Edits to a nanobody against an AlkB-like dioxygenase domain, worked one at a time

The target is the alpha-ketoglutarate-dependent dioxygenase AlkB-like domain-containing protein from Rhabditida, or possibly one domain of it. Proteins of this family use iron and alpha-ketoglutarate to carry out oxidation reactions. The binder is a nanobody, a single antibody domain that reaches its target mainly through three loops, CDR1, CDR2 and CDR3. Residues are numbered sequentially along each chain as shown.

Target sequence: MKRLRYEKSHWDDAIHLYREREQRKWSPANEIVIQRIRDASFPPDAQHLTYVHILDLHKDGVIKPHIDSIRYCGDVITGVCLLSDAVMRLRHKDRKNELIVDLMLPRRCLYRMGEEGRYEFTHEVLSNEESMFNGQRVEKTRRISIICRDLPHPEHQAEAAAIKMKPIPEAA
Starting binder sequence: EVQLVESGGGLVQAGGSLRLSCAASGSISSALLVGWYRQAPGKQRVVVASINSDGDTYYSNSVKGRFTISRDNAKNTVYLQMNSLKPEDTAVYYCWLLLLSMTEYWGQGTQVTVSS

Predicted starting complex, target first:
């Protein structure tokens, strides 16, 4: 059995023990699932980022607080949690010790961040050591996230269009 | 924490050149995009140049043909070679990167002043 290789450290230790990939093509069965995620989370006319972000997080891996780029990502971020439960913590970017919301994310859940949650709060996935919800431990194991995003607001689309995301095979 | 540290800024006469460097604490080869923004006095921060993981580059129209972005993945460093500088290039220049997670990181900025 081959050992899975994880990146030891992301950038300044923000994400530890992870693998990630950009996924643009799916099997027919999985395409139906992706379409259901998009239909549930975005308006029918939404313009989506063509890639879906897959993040495979080791059981000891963590995601530290951050806000997704306003220039390269739009109003809605949607994720599906696979394999593991986790606690997502939101903190208001300017009142980090005062405005804190914990979300229990059971495996197979879909979550949607929009509005103030998307722009004014950082989000993180707690380490297994810190993983508590309402005083109860929430064990985190290996977790896979399927993350769908829409295009940024029109005033930023020129910058985003100038970026060559990894090409879809027919475009390369 | 992510550390992006710019250097190479300064005062230069119009027509001159400067080379900005950005030392990164993490691997720039894993970033979706790395680049430079600038903010002139009283204006908004705007993109100057960027380079993706495949080496494809983008330049704003105001700097195209005069500036060159490059990177050295082994040194985790991004460069901006600025030639034929004009007074309107005067700004604070920020190193910047974007990860697949859509997390952005910014340097503290380096001042470039182009005298006429």
């Amino acid at each position: 059995m081959k050992r899975l290789r994880y990146e030891k450290s992301h950038w300044d230790d923000a994400i530890h023990l992870y693998r990630e990939r950009e996924q643009r093509k799916w099997s027919p069965a999985n395409e139906i699932v992706i379409q259901r995620i998009r239909d549930a989370s975005f308006p029918p006319d939404a313009q989506h980022l063509t890639y879906v972000h897959i993040l495979d997080l080791h059981k000891d891996g963590v995601i530290k607080p951050h806000i997704d780029s306003i220039r390269y990502c739009g109003d809605v971020i949607t994720g599906v949690c696979l394999l593991s439960d986790a606690v997502m913590r939101l903190r208001h970017k300017d009142r980090k010790n005062e405005l804190i919301v914990d979300l229990m994310l059971p495996r197979r859940c879909l979550y949607r961040m929009g509005e103030e949650g998307r722009y004014e709060f950082t989000h993180e996935v707690l380490s297994n050591e810190e993983s508590m919800f309402n005083g109860q431990r929430v064990e985190k194991t290996r977790r896979i996230s399927i993350i769908c995003r829409d295009l940024p607001h029109p005033e930023h689309q020129a910058e985003a269009a100038a970026i060559k995301m990894k090409p879809i095979p027919e475009a390369a | 924490e992510v550390q992006l540290v710019e250097s190479g800024g300064g005062l230069v006469q119009a027509g001159g050149s400067l080379r900005l460097s950005c030392a990164a604490s993490g691997s720039i080869s894993s970033a979706l995009l790395v680049g430079w923004y600038r903010q002139a006095p009283g204006k908004q921060r705007v993109v100057v140049a960027s380079i993706n993981s495949d080496g494809d580059t983008y330049y704003s129209n105001s700097v195209k043909g005069r500036f060159t972005i490059s990177r050295d993945n082994a040194k985790n460093t991004v460069y901006l070679q600025m030639n034929s500088l004009k007074p309107e290039d005067t700004a604070v220049y920020y190193c910047w990167l974007l990860l697949l997670s859509m997390t952005e990181y910014w340097g503290q900025g380096t001042q470039v002043t182009v005298s006429s």

The site on the target is mixed. A loop around W11, D12 and D13 offers an aromatic ring beside acidic groups. Strand residues Y18, E20, R21 and E22 lie in the site with Y51 and H53. A further loop brings S69, R71 and Y72, R149 adds positive charge, and a helix with A158, E159, A161, A162 and I163 leads into K164, M165 and K166. In the starting model, the binder's CDR3 covers much of this surface, its L97 and L99 meeting the target's W11 and its E104 pairing with the target's R71.

All structures and binding outcomes here are computed by a model, not measured in a laboratory. Each trial edits the parent, meaning the best design so far, and an edit is kept only if the predicted binding improves.

Trial 1. I28F in CDR1 and L99F in CDR3 are made together. Is the binding of the binder to the target lower or higher after these edits?

Prediction: Neither; essentially the same, so the parent is unchanged. Both positions touch the target's W11 before and after. F28 keeps that contact, while F99 gives up H10 and gains D12. A likely reason for the tie is that one hydrophobic side chain replaces another at each position.

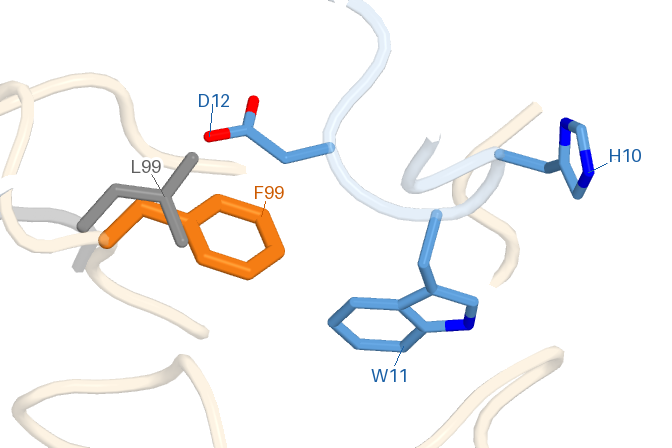
Close-up of L99F with the target's H10, W11 and D12; the old side chain is gray, the new one orange and the target's residues blue. Throughout, dashed lines are the polar contacts of just the one model drawn; the text counts only contacts that most of the models share.

Trial 2. L32G in CDR1 and D56S in CDR2 are made together. Does the binder bind the target better with them?

Prediction: No, worse, and the parent stays. L32 has only a marginal contact with the target's Y51, and D56 rests against the target's K164. Neither new residue is placed reliably by the model. Perhaps the smaller side chains offer the target too little, but the pair cannot be separated.

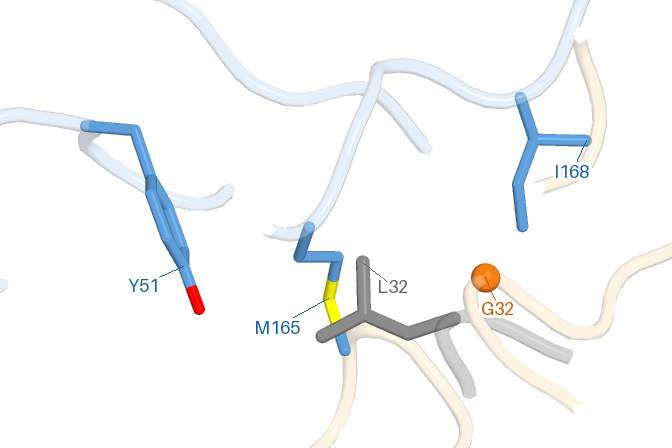
Close-up of L32G with the target's Y51, M165 and I168.

Trial 3. L97W and L100Y, both in CDR3, are made together. Do these substitutions tend to improve or spoil binding to the target?

Prediction: They tend to spoil it, and neither is kept. In the parent, L97 covers the target's W11, while L100 sits among E20, E22, Y51 and H53 and its backbone hydrogen-bonds to Y51. The model is unsure where either new side chain goes. Crowding by the larger aromatic groups is one possible cause, at one position or both.

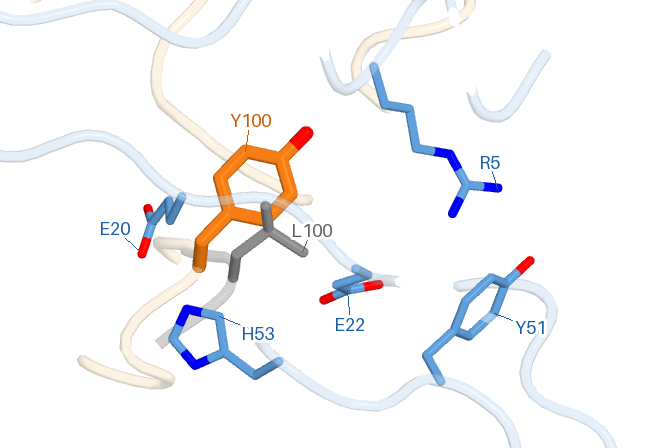
Close-up of L100Y with the target's R5, E20, E22, Y51 and H53.

Trial 4. D54A in CDR2 and L99R in CDR3 are made together. What do they do to the strength of the complex?

Prediction: They strengthen it, and both edits enter the parent. Position 54 has no lasting contact with the target before or after. L99 leaves H10 and W11, and R99 instead forms a salt bridge with the target's D12 and a hydrogen bond to Y18. The gain comes even though the framework residues V2 and L4 lose their contacts with the target's loop. Positive charge facing an acidic patch is a plausible reason, though D54A could also contribute.

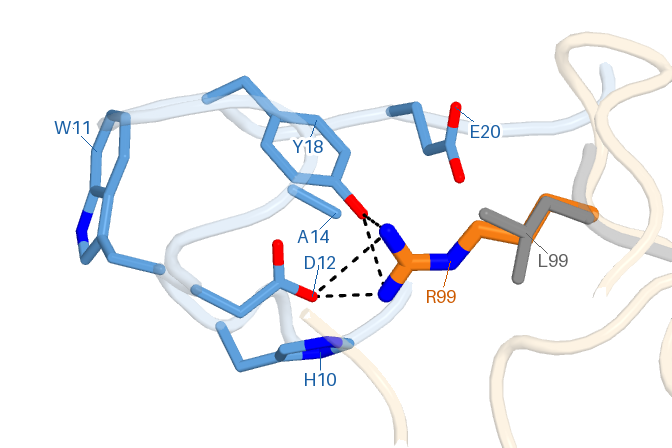
Close-up of L99R with the target's H10, W11, D12, A14, Y18 and E20.

Trial 5. L33K is made alone, in CDR1. Is binding to the target worse or better with it?

Prediction: Far worse, so L33 remains. In the parent, L33 lies against the target's Y72, A162 and I163, a largely hydrophobic group. K33 has no dependable position in the model. The likely problem is a charged side chain placed where a greasy one was buried.

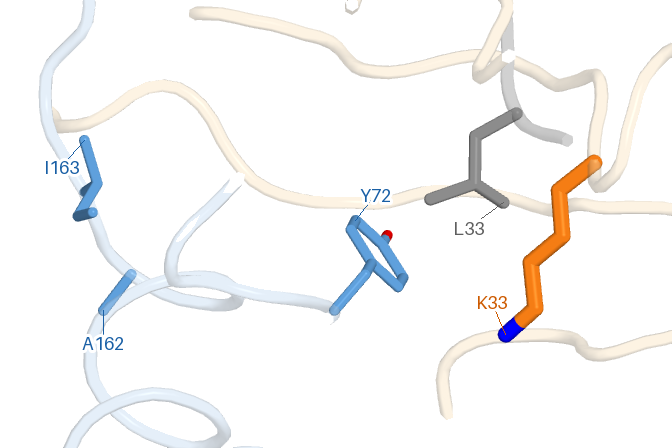
Close-up of L33K with the target's Y72, A162 and I163.

Trial 6. T103I is made alone, in CDR3. Is the binding of the binder to the target lower or higher after it?

Prediction: Higher, and I103 joins the parent. T103 only grazes the target's H66, whereas I103 rests against both I15 and H66. Contacts from the binder's V2, A24 and S27 to the target's W11 also appear. The larger hydrophobic side chain probably fills this spot better than threonine.

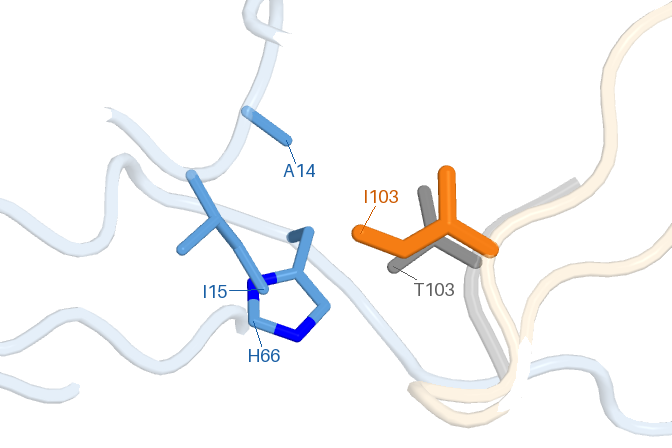
Close-up of T103I with the target's A14, I15 and H66.

Trial 7. Y58I in CDR2 and Y105K in CDR3 are made together. Does the binder bind the target better with them?

Prediction: No, about the same, and neither is carried forward. Y58 touches the target's A158, A161 and A162; I58 keeps the last two and adds M165. Y105 gives up its contacts with W11 and its hydrogen bond to D13, while K105 forms a salt bridge with D13. The new charge pairing may offset the lost aromatic contact.

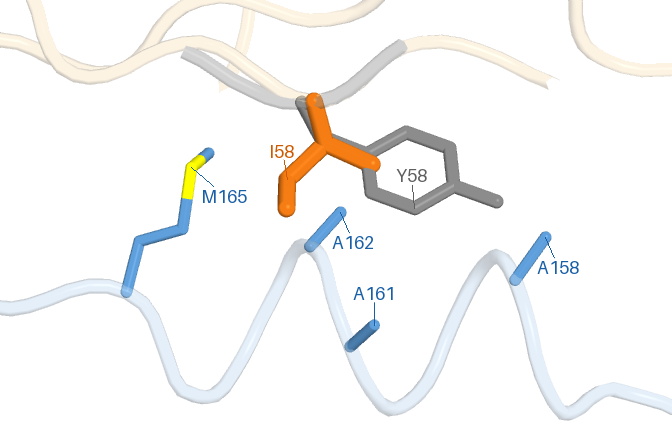
Close-up of Y58I with the target's A158, A161, A162 and M165.

Trial 8. R99V and S101G, both in CDR3, are made together. Do these substitutions tend to improve or spoil binding to the target?

Prediction: They tend to spoil it, by a large margin, so R99 and S101 stay. In the current parent, R99 forms a salt bridge with the target's E20 and hydrogen bonds to Y18 and the backbone of W11. V99 merely touches W11. G101 keeps the backbone hydrogen bond to R149, though the one from L100 disappears. Losing the arginine's charge is the more visible change, but the pair leaves the blame unsettled.

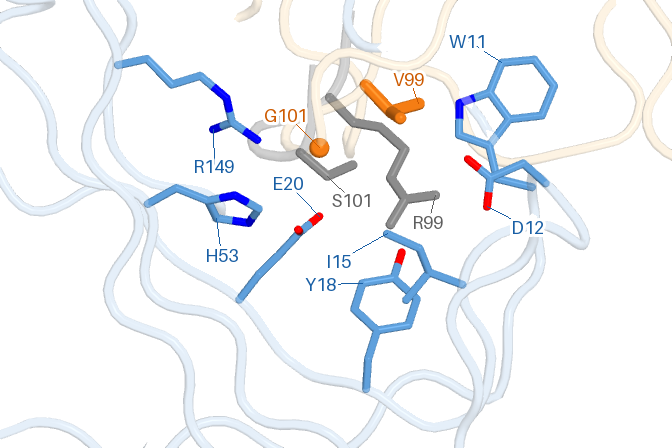
Close-up of R99V and S101G with the target's W11, D12, I15, Y18, E20, H53 and R149.

Trial 9. G26F in CDR1 and S53H in CDR2 are made together. What do they do to the strength of the complex?

Prediction: They weaken it, and the parent is unchanged. G26 and S53 start with only faint contacts, to H10 and W11 and to E22 respectively. F26 finds no stable partner, while H53 reaches the target's I168 and P169. Meanwhile the binder's A24 and S27 lose their contacts with W11. The bulk of F26 may disturb that area, but the contacts do not settle which edit does the harm.

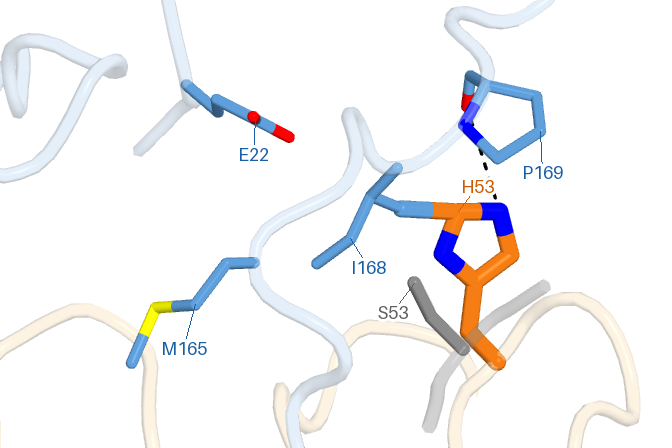
Close-up of S53H with the target's E22, M165, I168 and P169.

Trial 10. I103S is made alone, in CDR3. Is binding to the target worse or better with it?

Prediction: Worse, so I103 is retained. I103 rests against the target's I15 and H66, and S103 keeps only a faint contact with H66. Serine is small and polar, so it probably cannot replace the hydrophobic contact.

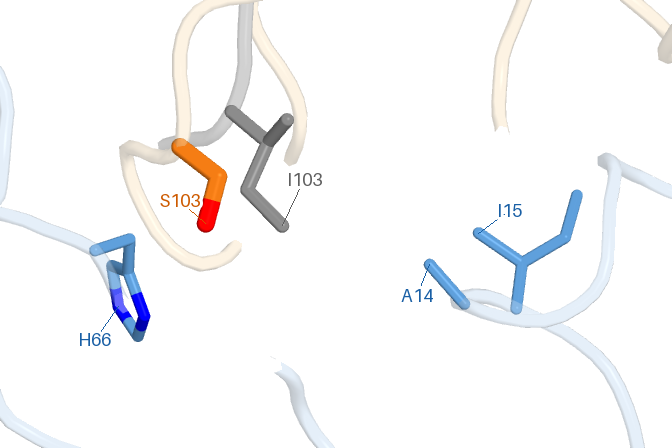
Close-up of I103S with the target's A14, I15 and H66.

Trial 11. L97E and L98A, both in CDR3, are made together. Is the binding of the binder to the target lower or higher after these edits?

Prediction: Far lower, and both leucines stay. L97 covers the target's W11 and L98 lies against Y72. Neither replacement has a trustworthy position in the model. Glutamate brings charge to a hydrophobic contact and alanine has less surface to offer; either could be at fault.

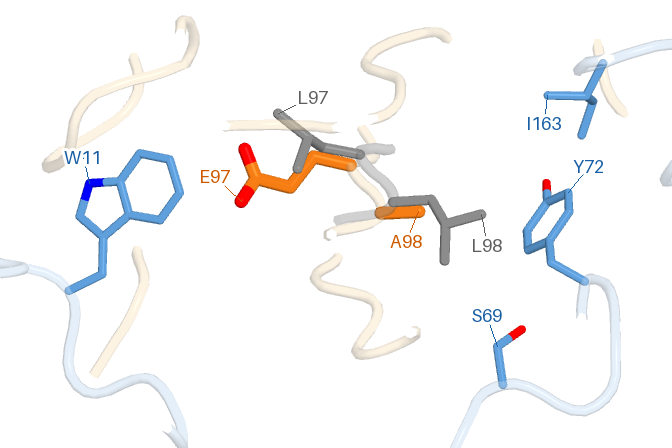
Close-up of L97E and L98A with the target's W11, S69, Y72 and I163.

Trial 12. W96Y and L100I, both in CDR3, are made together. Does the binder bind the target better with them?

Prediction: Yes, far better, and both edits enter the parent. W96 touches the target's Y72, and Y96 touches both R71 and Y72. L100 meets E20, R21 and E22; I100 keeps E20 and R21, trades E22 for Y51 and H53, and adds a backbone hydrogen bond to Y51 beside the one to R149. In CDR2, N52 and S53 gain hydrogen bonds to the backbone of K164 and to E22. A better fit of the reshaped side chains is plausible, but the credit cannot be divided.

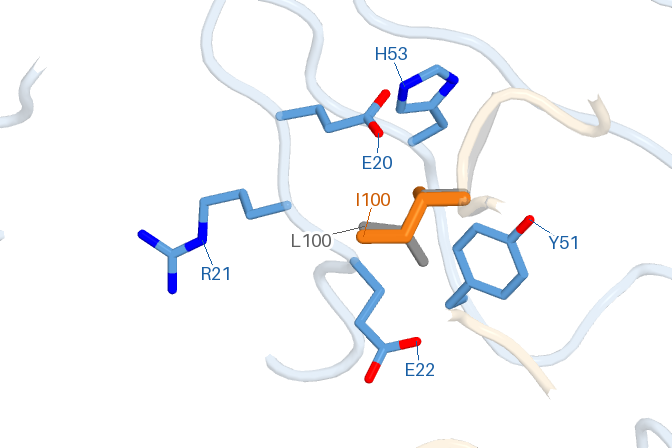
Close-up of L100I with the target's E20, R21, E22, Y51 and H53.

Trial 13. Y96H and S101R, both in CDR3, are made together. Do these substitutions tend to improve or spoil binding to the target?

Prediction: They tend to spoil it badly, and neither is kept. H96 retains Y72 but loses R71. R101 reaches the target's I15 and H53, yet the backbone hydrogen bond from position 101 to R149 is gone, as are several CDR2 contacts. The much larger arginine may push the loop out of place, although Y96H could share the blame.

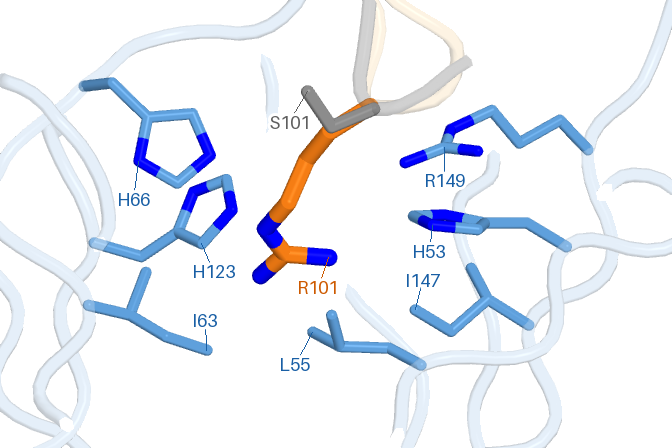
Close-up of S101R with the target's H53, L55, I63, H66, H123, I147 and R149.

Trial 14. L98K and Y105L, both in CDR3, are made together. What do they do to the strength of the complex?

Prediction: They weaken it greatly, so the parent stands. L98 lies against the target's Y72 and Y105 against W11. Neither new side chain is placed with any certainty. Swapping a hydrophobic leucine for a charged lysine is a likely source of trouble, but the loss of the tyrosine may matter too.

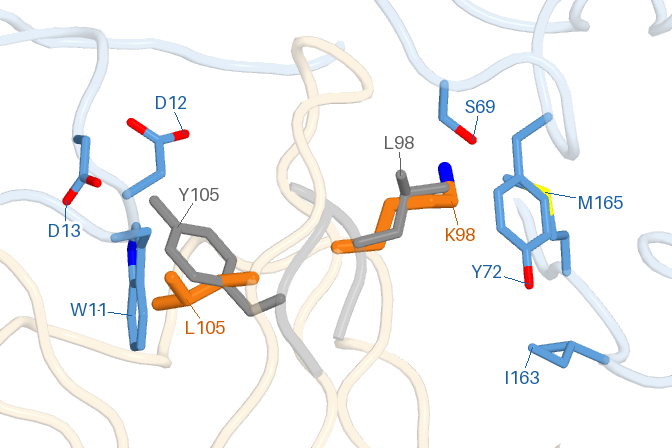
Close-up of L98K and Y105L with the target's W11, D12, D13, S69, Y72, I163 and M165.

Trial 15. Y58N is made alone, in CDR2. Is binding to the target worse or better with it?

Prediction: Neither; it is about unchanged, and Y58 stays. Y58 touches the target's A158, A161 and A162, while N58 keeps only A162. Elsewhere, I100 gains a contact with E22. The tyrosine's extra contacts with these small alanines seem to contribute little.

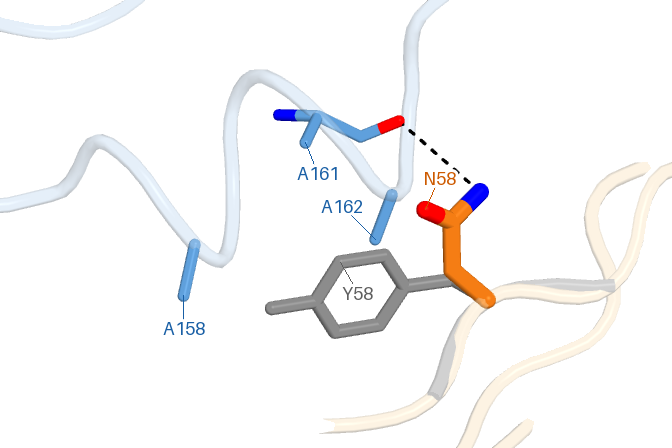
Close-up of Y58N with the target's A158, A161 and A162.

Trial 16. S50E in CDR2 and Y105T in CDR3 are made together. Is the binding of the binder to the target lower or higher after these edits?

Prediction: Far lower, and neither is adopted. S50 only skims the target's A162, whereas E50 contacts and hydrogen-bonds to Y72. Even so, the binder's Y37 loses its hydrogen bond to E159, and T105 no longer holds W11. Threonine has neither the ring nor the charge to replace tyrosine's contact, but S50E may be equally harmful.

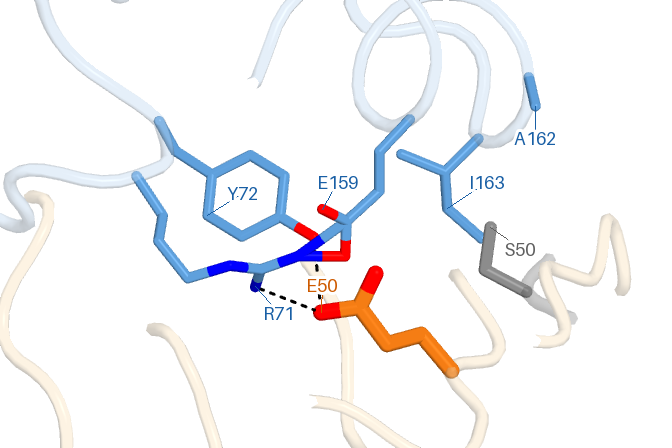
Close-up of S50E with the target's R71, Y72, E159, A162 and I163.

Trial 17. L97V and I100F, both in CDR3, are made together. Does the binder bind the target better with them?

Prediction: No, about the same, so L97 and I100 remain. V97 still covers the target's W11. F100 keeps E20, R21 and H53, exchanges its side-chain contact with Y51 for one with E22, and preserves both backbone hydrogen bonds. Hydrophobic character is conserved at both positions, which probably explains the tie.

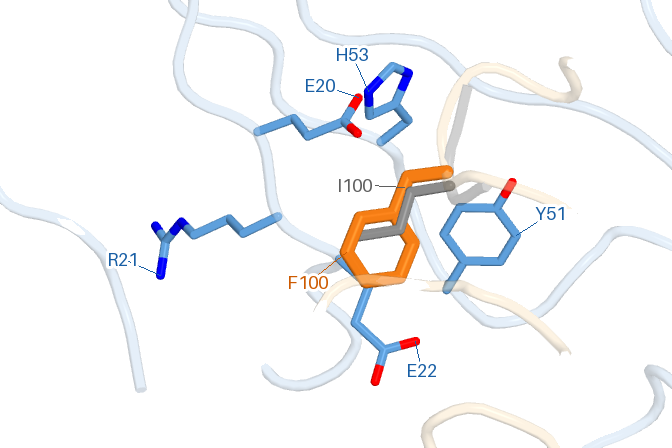
Close-up of I100F with the target's E20, R21, E22, Y51 and H53.

Trial 18. S50W in CDR2 and S101H in CDR3 are made together. Do these substitutions tend to improve or spoil binding to the target?

Prediction: They tend to spoil it, by a large margin, and the parent is unchanged. W50 gains contacts with the target's E159 and A162, and H101 gains I15 and H53. Against that, position 101 loses its backbone hydrogen bond to R149, and L33 loses A162. Both serines are replaced by much bulkier groups, so crowding is a reasonable suspicion, with no way to tell which matters more.

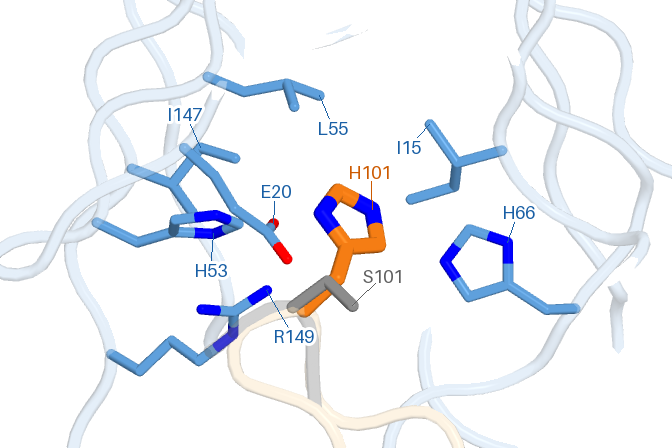
Close-up of S101H with the target's I15, E20, H53, L55, H66, I147 and R149.

The overall best design is therefore the parent formed in trial 12. It carries D54A, L99R, T103I, W96Y and L100I, and its predicted binding is far better than that of the starting design.

Final binder sequence: EVQLVESGGGLVQAGGSLRLSCAASGSISSALLVGWYRQAPGKQRVVVASINSAGDTYYSNSVKGRFTISRDNAKNTVYLQMNSLKPEDTAVYYCYLLRISMIEYWGQGTQVTVSS

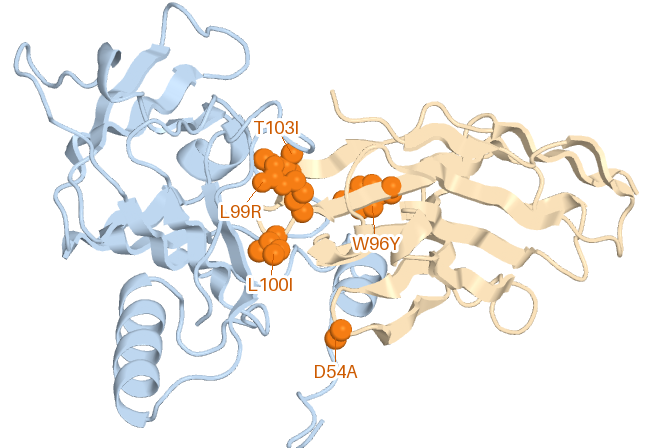
The whole final complex, with the target in pale blue, the binder in pale orange and the side chains that differ from the start as orange spheres.

What does this target want from a binder? The predictions favor a largely hydrophobic core with charge placed at chosen points. L33 should stay hydrophobic against the target's Y72 and A162; lysine there is strongly disfavored on its own. Position 103 favors isoleucine beside I15 and H66, since threonine and serine both do worse in single-edit trials.

The other lessons rest on paired edits and are less certain. Position 97 appears to need a modest hydrophobic side chain over W11: valine is tolerated, while tryptophan and glutamate appear only in losing pairs. L98, against Y72, is best left alone, as alanine and lysine both come with large losses. At position 100, isoleucine belongs to the best design and phenylalanine is tolerated. Tyrosine at position 96 is favored beside R71 and Y72.

Arginine at position 99 suits the acidic groups and Y18. Position 105 works as tyrosine against W11, or as lysine facing D13, but leucine and threonine appear in poor pairs. S50 and S101 are best kept, because every pair that changes either one is far worse. Position 58 is forgiving. The binder's E104, which forms a salt bridge with the target's R71, is never edited, so its importance remains untested.